Engineer: The target is a ubiquitin-like domain-containing protein from Hymenochaetaceae.

Target sequence: MLLSDTEQKPDIKPDANEKIMLIVRHEDKEIKIALKSNHAMQKLFEAAGKAFQMDYKTLKFYYNDKRLRPDDSVASMEMEDGDEISAFLEQLGGSSAL

Starting nanobody, numbered sequentially: QVQLVESGGGLVQPGGSLRLSCAASGSVSSFIEVGWYRQAPGEQRESVASMSRGGRAYYADSVKGRFTISRDNAKNTVALQMNSLKPEDTAVYYCHAGVPEDDLEVWYWGQGTQVTVSS

Folding the sequences together gives this model.
């Protein structure tokens, strides 16, 4: 079995399987989430909601002043390691307003 | 949902010892990586010790030989044994740990525990 430090091998696949670390902030709280470049933001929203003890559907998520959609990804938004996502309350809940 | 809770901080004389502990509330199957960080007033938070999933420990040069990070798999806790404490070790100490959540990894910070080394 090869060592876990496989990042040093010369013929490693493109970074699609490599995880990056994103910071998600809500008020005075922050978490970090590691995810692959092709993970949908829906997964990040769900994880953030659990971590903040909130229904993620009550939150609006922003990256570089753009509201993130569930189908967005690290790749499609060209996010980089260490980037920040801000979560704000939707006011009166988005899903209940339908 | 996971919350990390540190304990074991306090006031100690130079040369003394403290043992910090970090426990997760909620359902946590394992820690991916765990680390201890510290922040003194007006300073940036710095890494003190960490442990990889494979159990390999890493230490900042300033604490190597004095601090020991360990994991208690039976209690799903992480500890930092701090020996030969010096005034410059005075800081708030934070646990930072990653846990698997579905097919993601989520990293949480604890609230911190104060360590004060003073004569």
């Amino acid at each position: 079995m090869l060592l876990s430090d496989t990042e040093q091998k010369p013929d490693i696949k493109p970074d699609a399987n490599e995880k990056i670390m994103l910071i998600v902030r809500h008020e005075d709280k922050e978490i970090k989430i590691a995810l692959k470049s092709n993970h949908a933001m829906q997964k990040l929203f769900e994880a953030a909601g659990k971590a903040f003890q909130m229904d993620y559907k009550t939150l609006k998520f922003y990256y570089n002043d753009k509201r993130l959609r569930p189908d967005d990804s690290v790749a499609s938004m060209e996010m980089e390691d260490g980037d920040e996502i801000s979560a704000f309350l939707e006011q009166l809940g988005g899903s209940s307003a339908l | 949902q996971v919350q990390l809770v540190e304990s074991g901080g306090g006031l100690v004389q130079p040369g003394g010892s403290l043992r910090l502990s970090c426990a997760a509330s909620g359902s946590v199957s394992s820690f991916i990586e765990v680390g201890w960080y510290r922040q003194a007033p007006g300073e940036q938070r710095e890494s003190v010790a960490s442990m990889s999933r494979g159990g390999r420990a890493y230490y900042a040069d300033s604490v190597k030989g004095r601090f020991t990070i360990s994991r208690d798999n039976a209690k799903n806790t992480v500890a930092l044994q701090m020996n030969s404490l010096k005034p410059e070790d005075t800081a708030v100490y934070y646990c930072h740990a990653g846990v698997p959540e579905d097919d993601l990894e989520v990293w949480y910070w604890g609230q911190g525990t104060q360590v004060t080394v003073s004569s």

Analyst: All structures and outcomes here are computed predictions, and none has been confirmed by experiment.

Engineer: What does E105M do in the binder's CDR3?

Analyst: It ranks worse, so the starting design remains the reference. Methionine keeps the backbone hydrogen bond to target Ala34 but loses the salt bridge to target Lys19, which suggests the charge matters.

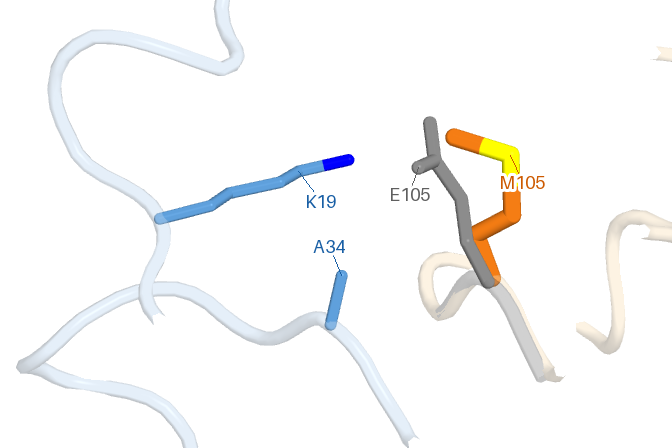
E105M beside target Lys19 and Ala34, with the old side chain gray, the new one orange and target residues blue. In every panel, a dashed line is a polar contact in that particular model; the discussion ignores those that don't recur across predictions.

Engineer: And D102G with Y108L, also in CDR3?

Analyst: The modelled interface improves, and both mutations enter the reference. Glycine gives up a salt bridge to target Lys50 but removes a negative charge near target Glu46, while leucine touches target Ala51 as tyrosine did. The pose shifts: binder Val2 gains a backbone hydrogen bond to Lys50, and binder Glu101 reaches target Ala47. Relieved repulsion may help, though neither mutation is isolated.

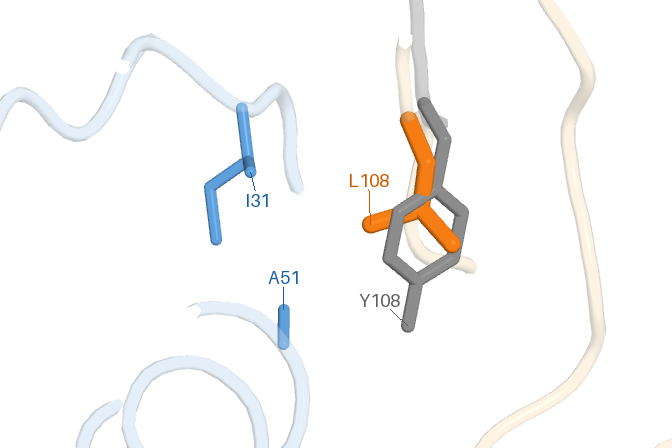
Y108L with target Ile31 and Ala51.

Engineer: What about E101D and L104F?

Analyst: Predicted affinity decreases sharply. The shorter aspartate keeps the salt bridge to Lys50 but no longer lies against the target helix at Ala47 and Lys50, and binder Val2 loses its hold there. Phenylalanine retains leucine's contacts with target Ile33, Leu35, His39 and Lys43, adding Leu44 and Ala47, so extra contact alone is not enough.

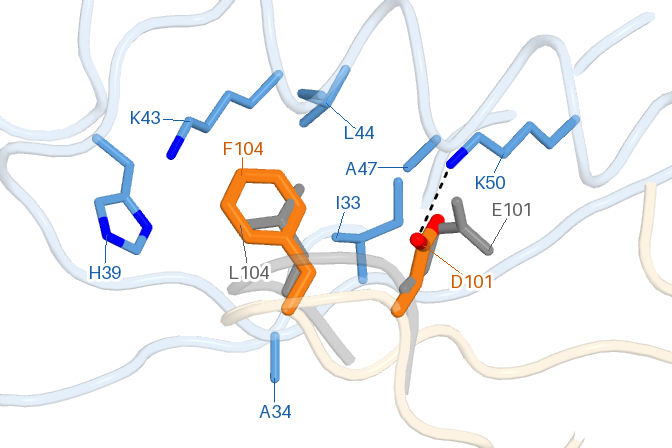
L104F and E101D with target Ile33, His39, Lys43, Ala47 and Lys50.

Engineer: How does L104N with E105K fare?

Analyst: It ranks far worse, with no reliable placement on the target. Asparagine brings a polar group to a largely hydrophobic site, and lysine puts a positive charge where glutamate paired with target Lys19. Either could be responsible.

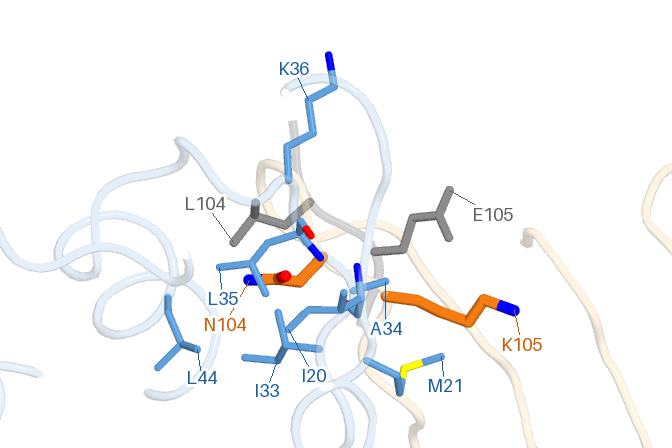
L104N and E105K, overlaid on the reference pose, near target Ile33, Ala34 and Leu35.

Engineer: And W107Y in CDR3?

Analyst: It is computed to be favorable and joins the reference. Like tryptophan, tyrosine rests against target Met21 and Lys32 and makes a backbone hydrogen bond to Lys32. Binder Glu105 now also nestles against Ala34, so the smaller ring may let the loop sit closer to the target strand.

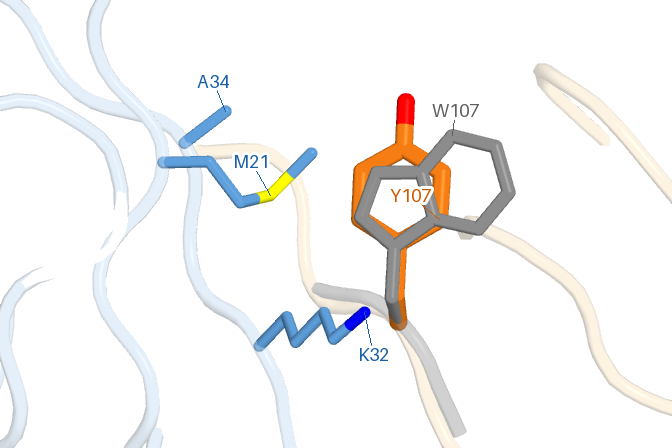
W107Y with target Met21, Lys32 and Ala34.

Engineer: What happens with E101D and E105V?

Analyst: The modelled interface deteriorates greatly. Valine keeps the backbone bond to target Ala34 but loses the packing there and the Lys19 salt bridge. Aspartate again retains only its salt bridge to Lys50, and binder Val2 again loses its backbone bond, hinting that position 101 needs a longer reach.

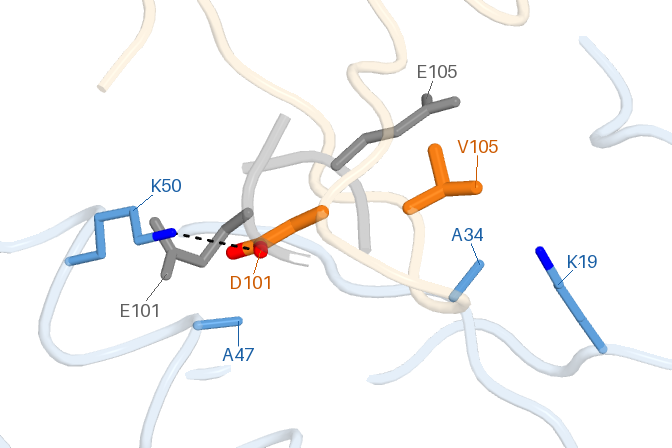
E105V and E101D with target Lys19, Ala34, Ala47 and Lys50.

Engineer: Suppose we combine E105L and Y107F.

Analyst: That is computed to be strongly unfavorable, and the binder's position becomes uncertain. Leucine cannot pair with target Lys19, and phenylalanine removes the hydroxyl from the ring beside Met21 and Lys32. Their separate effects are unknown.

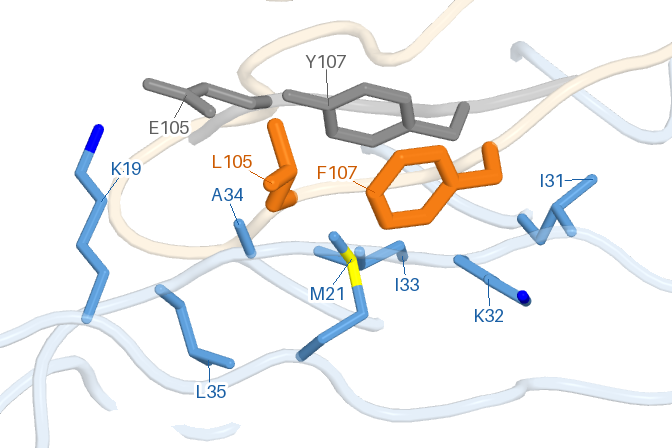
Y107F and E105L, overlaid on the reference pose, near target Lys19, Met21 and Lys32.

Engineer: What about L104I alone?

Analyst: Predicted affinity decreases. Isoleucine still meets target Leu35 and Lys43 but loses Ile33 and His39, and binder Glu101 leaves Ala47. New polar contacts from binder Asp103 to His39 and Lys43 do not compensate. Branching nearer the backbone probably fits this site less well.

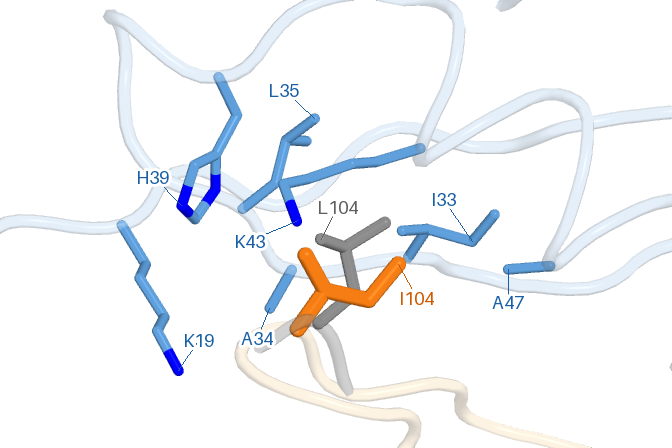
L104I with target Ile33, Leu35, His39 and Lys43.

Engineer: And S52T in CDR2 with D103E in CDR3?

Analyst: The ranking is essentially unchanged, so neither is kept. Position 52 makes no lasting contact with either side chain. Glutamate preserves aspartate's hydrogen bond to target Lys19, which involves the backbone, and adds one to His39 without evident benefit.

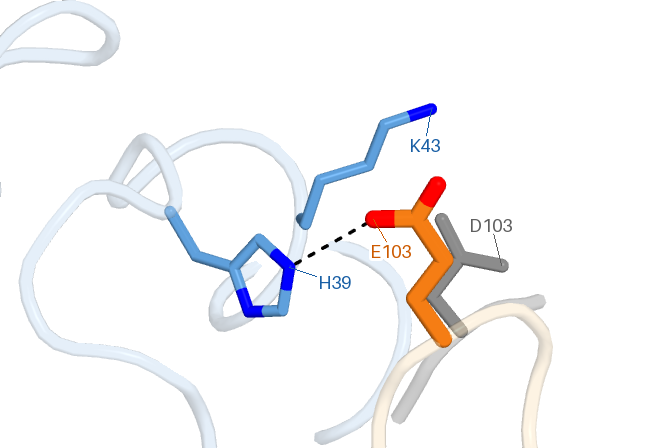
D103E with target His39 and Lys43.

Engineer: How about L104H and Y107R?

Analyst: The variant ranks much worse and has no dependable pose. Histidine is more polar than the leucine beside target Ile33 and Leu35, while arginine replaces a ring with a positive charge near target Lys32. Both are plausible mismatches.

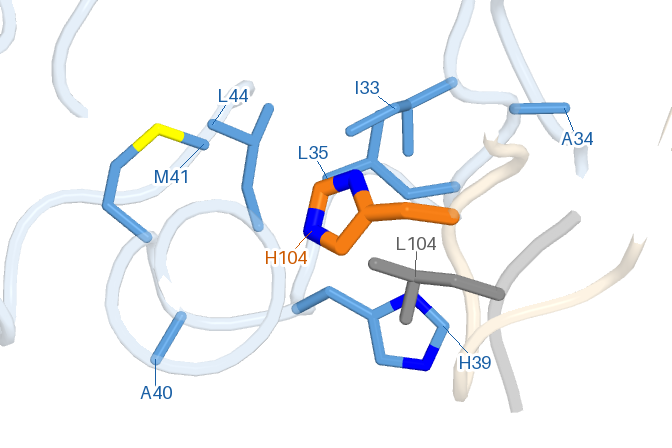
L104H, overlaid on the reference pose, near target Ile33, Leu35, His39 and Leu44.

Engineer: What does Y107L do by itself?

Analyst: Predicted affinity decreases steeply, and the binder cannot be placed with confidence. Hydrophobicity alone seems insufficient here: target Met21 and the long side chain of Lys32 probably suit a flat ring such as tyrosine's or tryptophan's.

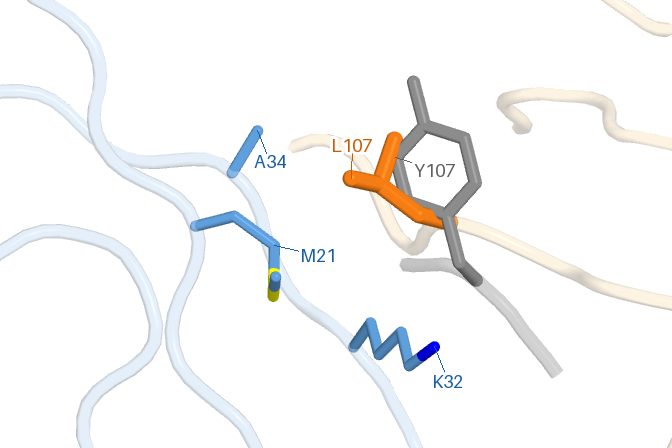
Y107L with target Met21, Lys32 and Ala34.

Engineer: And V106Y with L108I?

Analyst: The modelled interface deteriorates badly. Valine only grazed target Ile31, Lys32, Ile33, Ala47 and Ala51, whereas tyrosine leans on Lys50 and Ala51. Position 108 goes from brushing Ile31 to touching Ala51. Binder Gln1, Val2 and Glu101 lose contacts with target Gln53, Lys50 and Ala47, respectively, so the added bulk may crowd them out.

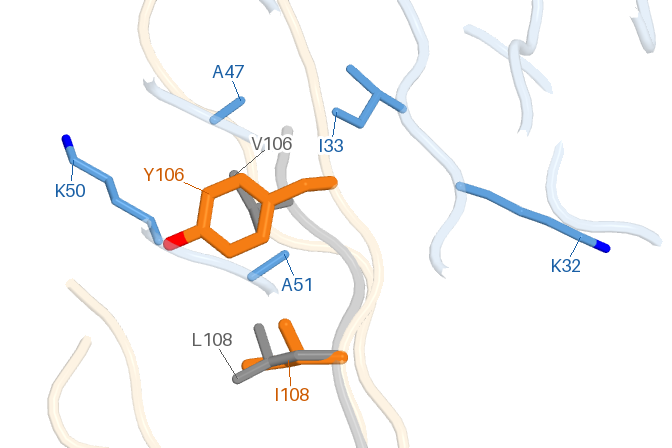
V106Y and L108I near target Ile33, Lys50 and Ala51, with the reference overlaid on the new pose.

Engineer: What comes of A57T in CDR2 and E101F?

Analyst: Predicted affinity increases, and the reference takes both. Phenylalanine gives up the Lys50 salt bridge but spreads along the target helix, adding Lys43 and Glu46 to Ala47 and Lys50. The ring likely covers the alanine and the hydrocarbon stems of its charged neighbors. Position 57 has no stable contact before or after, making E101F the likelier cause, though it is not isolated.

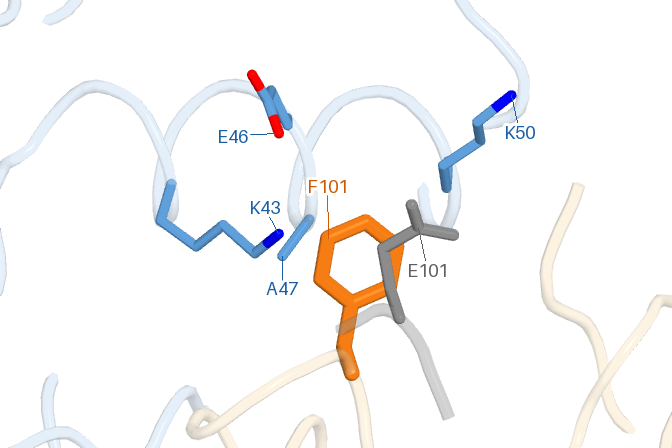
E101F with target Lys43, Glu46, Ala47 and Lys50.

Engineer: What about L104F with Y107T?

Analyst: The pair is computed to be highly unfavorable, leaving the pose unresolved. Threonine lacks the ring that lay against target Met21 and Lys32, and phenylalanine may be too bulky for leucine's site beside Ile33 and Leu44.

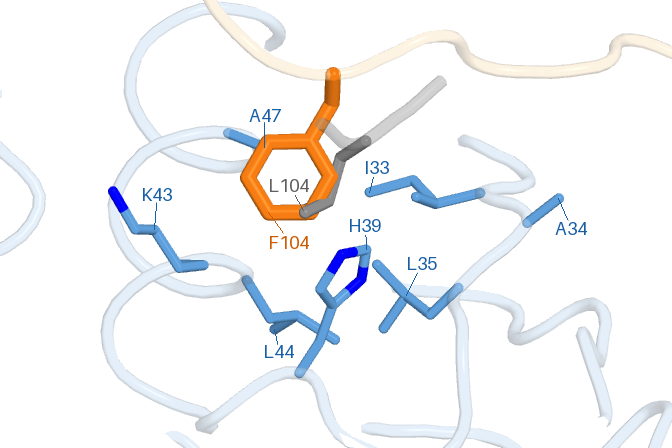
L104F with target Ile33, Leu35, His39, Lys43 and Leu44.

Engineer: And F101L with L104R?

Analyst: It ranks far worse, and no trustworthy pose emerges. Leucine offers the target helix less surface than phenylalanine, while arginine brings charge into the hydrophobic site next to target Lys43. Either might disrupt the fit.

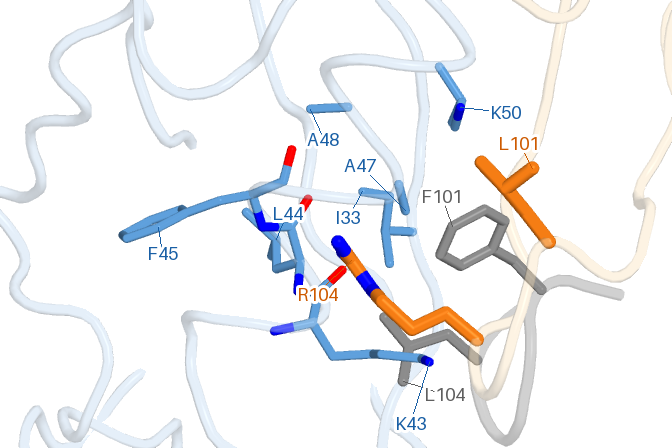
L104R and F101L, overlaid on the reference pose, near target Ile33, Lys43, Leu44 and Ala47.

Engineer: How do G102R and L108Y fare?

Analyst: Predicted affinity decreases substantially. Where glycine skimmed target Lys43, arginine forms a salt bridge with Glu46, and tyrosine presses against Ile31 and Ala51 where leucine only brushed Ile31. Binder Asp103 also gains contacts with His39 and Lys43. But the pose shifts, pulling binder Val2 off Lys50 and Phe101 off Lys43, and those losses apparently outweigh the gains.

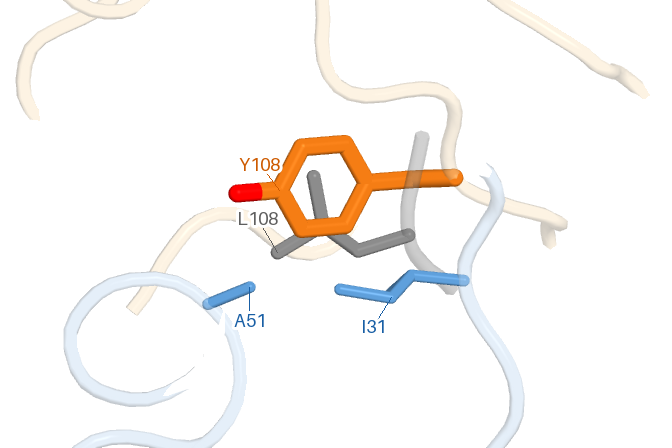
L108Y with target Ile31 and Ala51.

Engineer: And E105Q?

Analyst: The modelled interface deteriorates severely. Glutamine keeps the backbone bond to target Ala34 but loses the packing there and the Lys19 salt bridge. Binder Phe101 also leaves Lys43, although Val106 gains contact with Ile33. Since glutamine is nearly glutamate's shape, the missing charge is the likely cause.

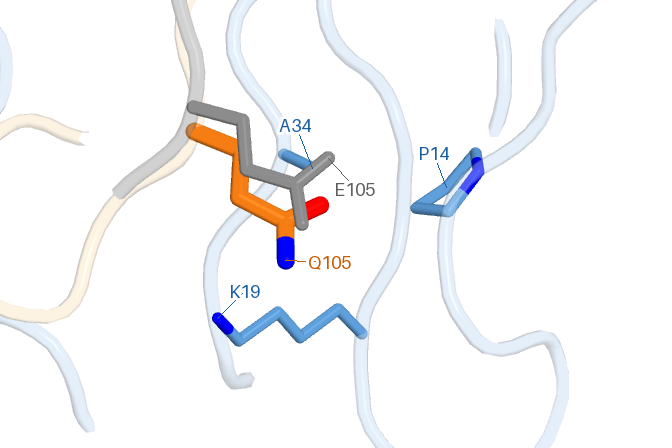
E105Q with target Pro14, Lys19 and Ala34.

Engineer: Which design ranks best overall?

Analyst: The one carrying A57T, E101F, D102G, W107Y and Y108L. It ranks far better than the start, with a confidently predicted interface.

Its sequence: QVQLVESGGGLVQPGGSLRLSCAASGSVSSFIEVGWYRQAPGEQRESVASMSRGGRTYYADSVKGRFTISRDNAKNTVALQMNSLKPEDTAVYYCHAGVPFGDLEVYLWGQGTQVTVSS

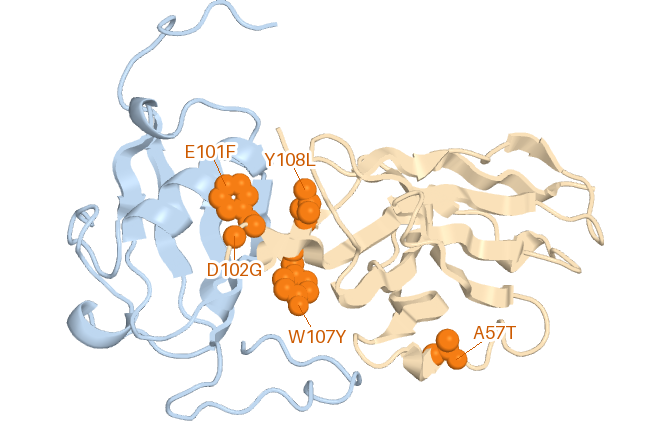
The final complex, with the target pale blue, the binder pale orange and side chains that differ from the start as orange spheres.

Engineer: What does this target want from a binder?

Analyst: The predictions favor a CDR3 that forms backbone hydrogen bonds with the target strand at Lys32 and Ala34 while covering the neighboring helix. On the binder, they favor glutamate at 105 to pair with target Lys19, leucine at 104 for the largely hydrophobic site around target Ile33, Leu35 and Leu44, and an aromatic ring at 107, preferably tyrosine, against target Met21 and Lys32.

Phenylalanine at 101 appears to suit the helix, with binder Gln1 and Val2 holding target Gln53 and Lys50. Position 103 seems to accept aspartate or glutamate. The predictions disfavor removing the charge at 105, reshaping Leu104 or losing the ring at 107. More tentatively, since those mutations come in pairs, they disfavor aspartate at 101 and added bulk at 102, 106 or 108, where new contacts arrive as others are lost.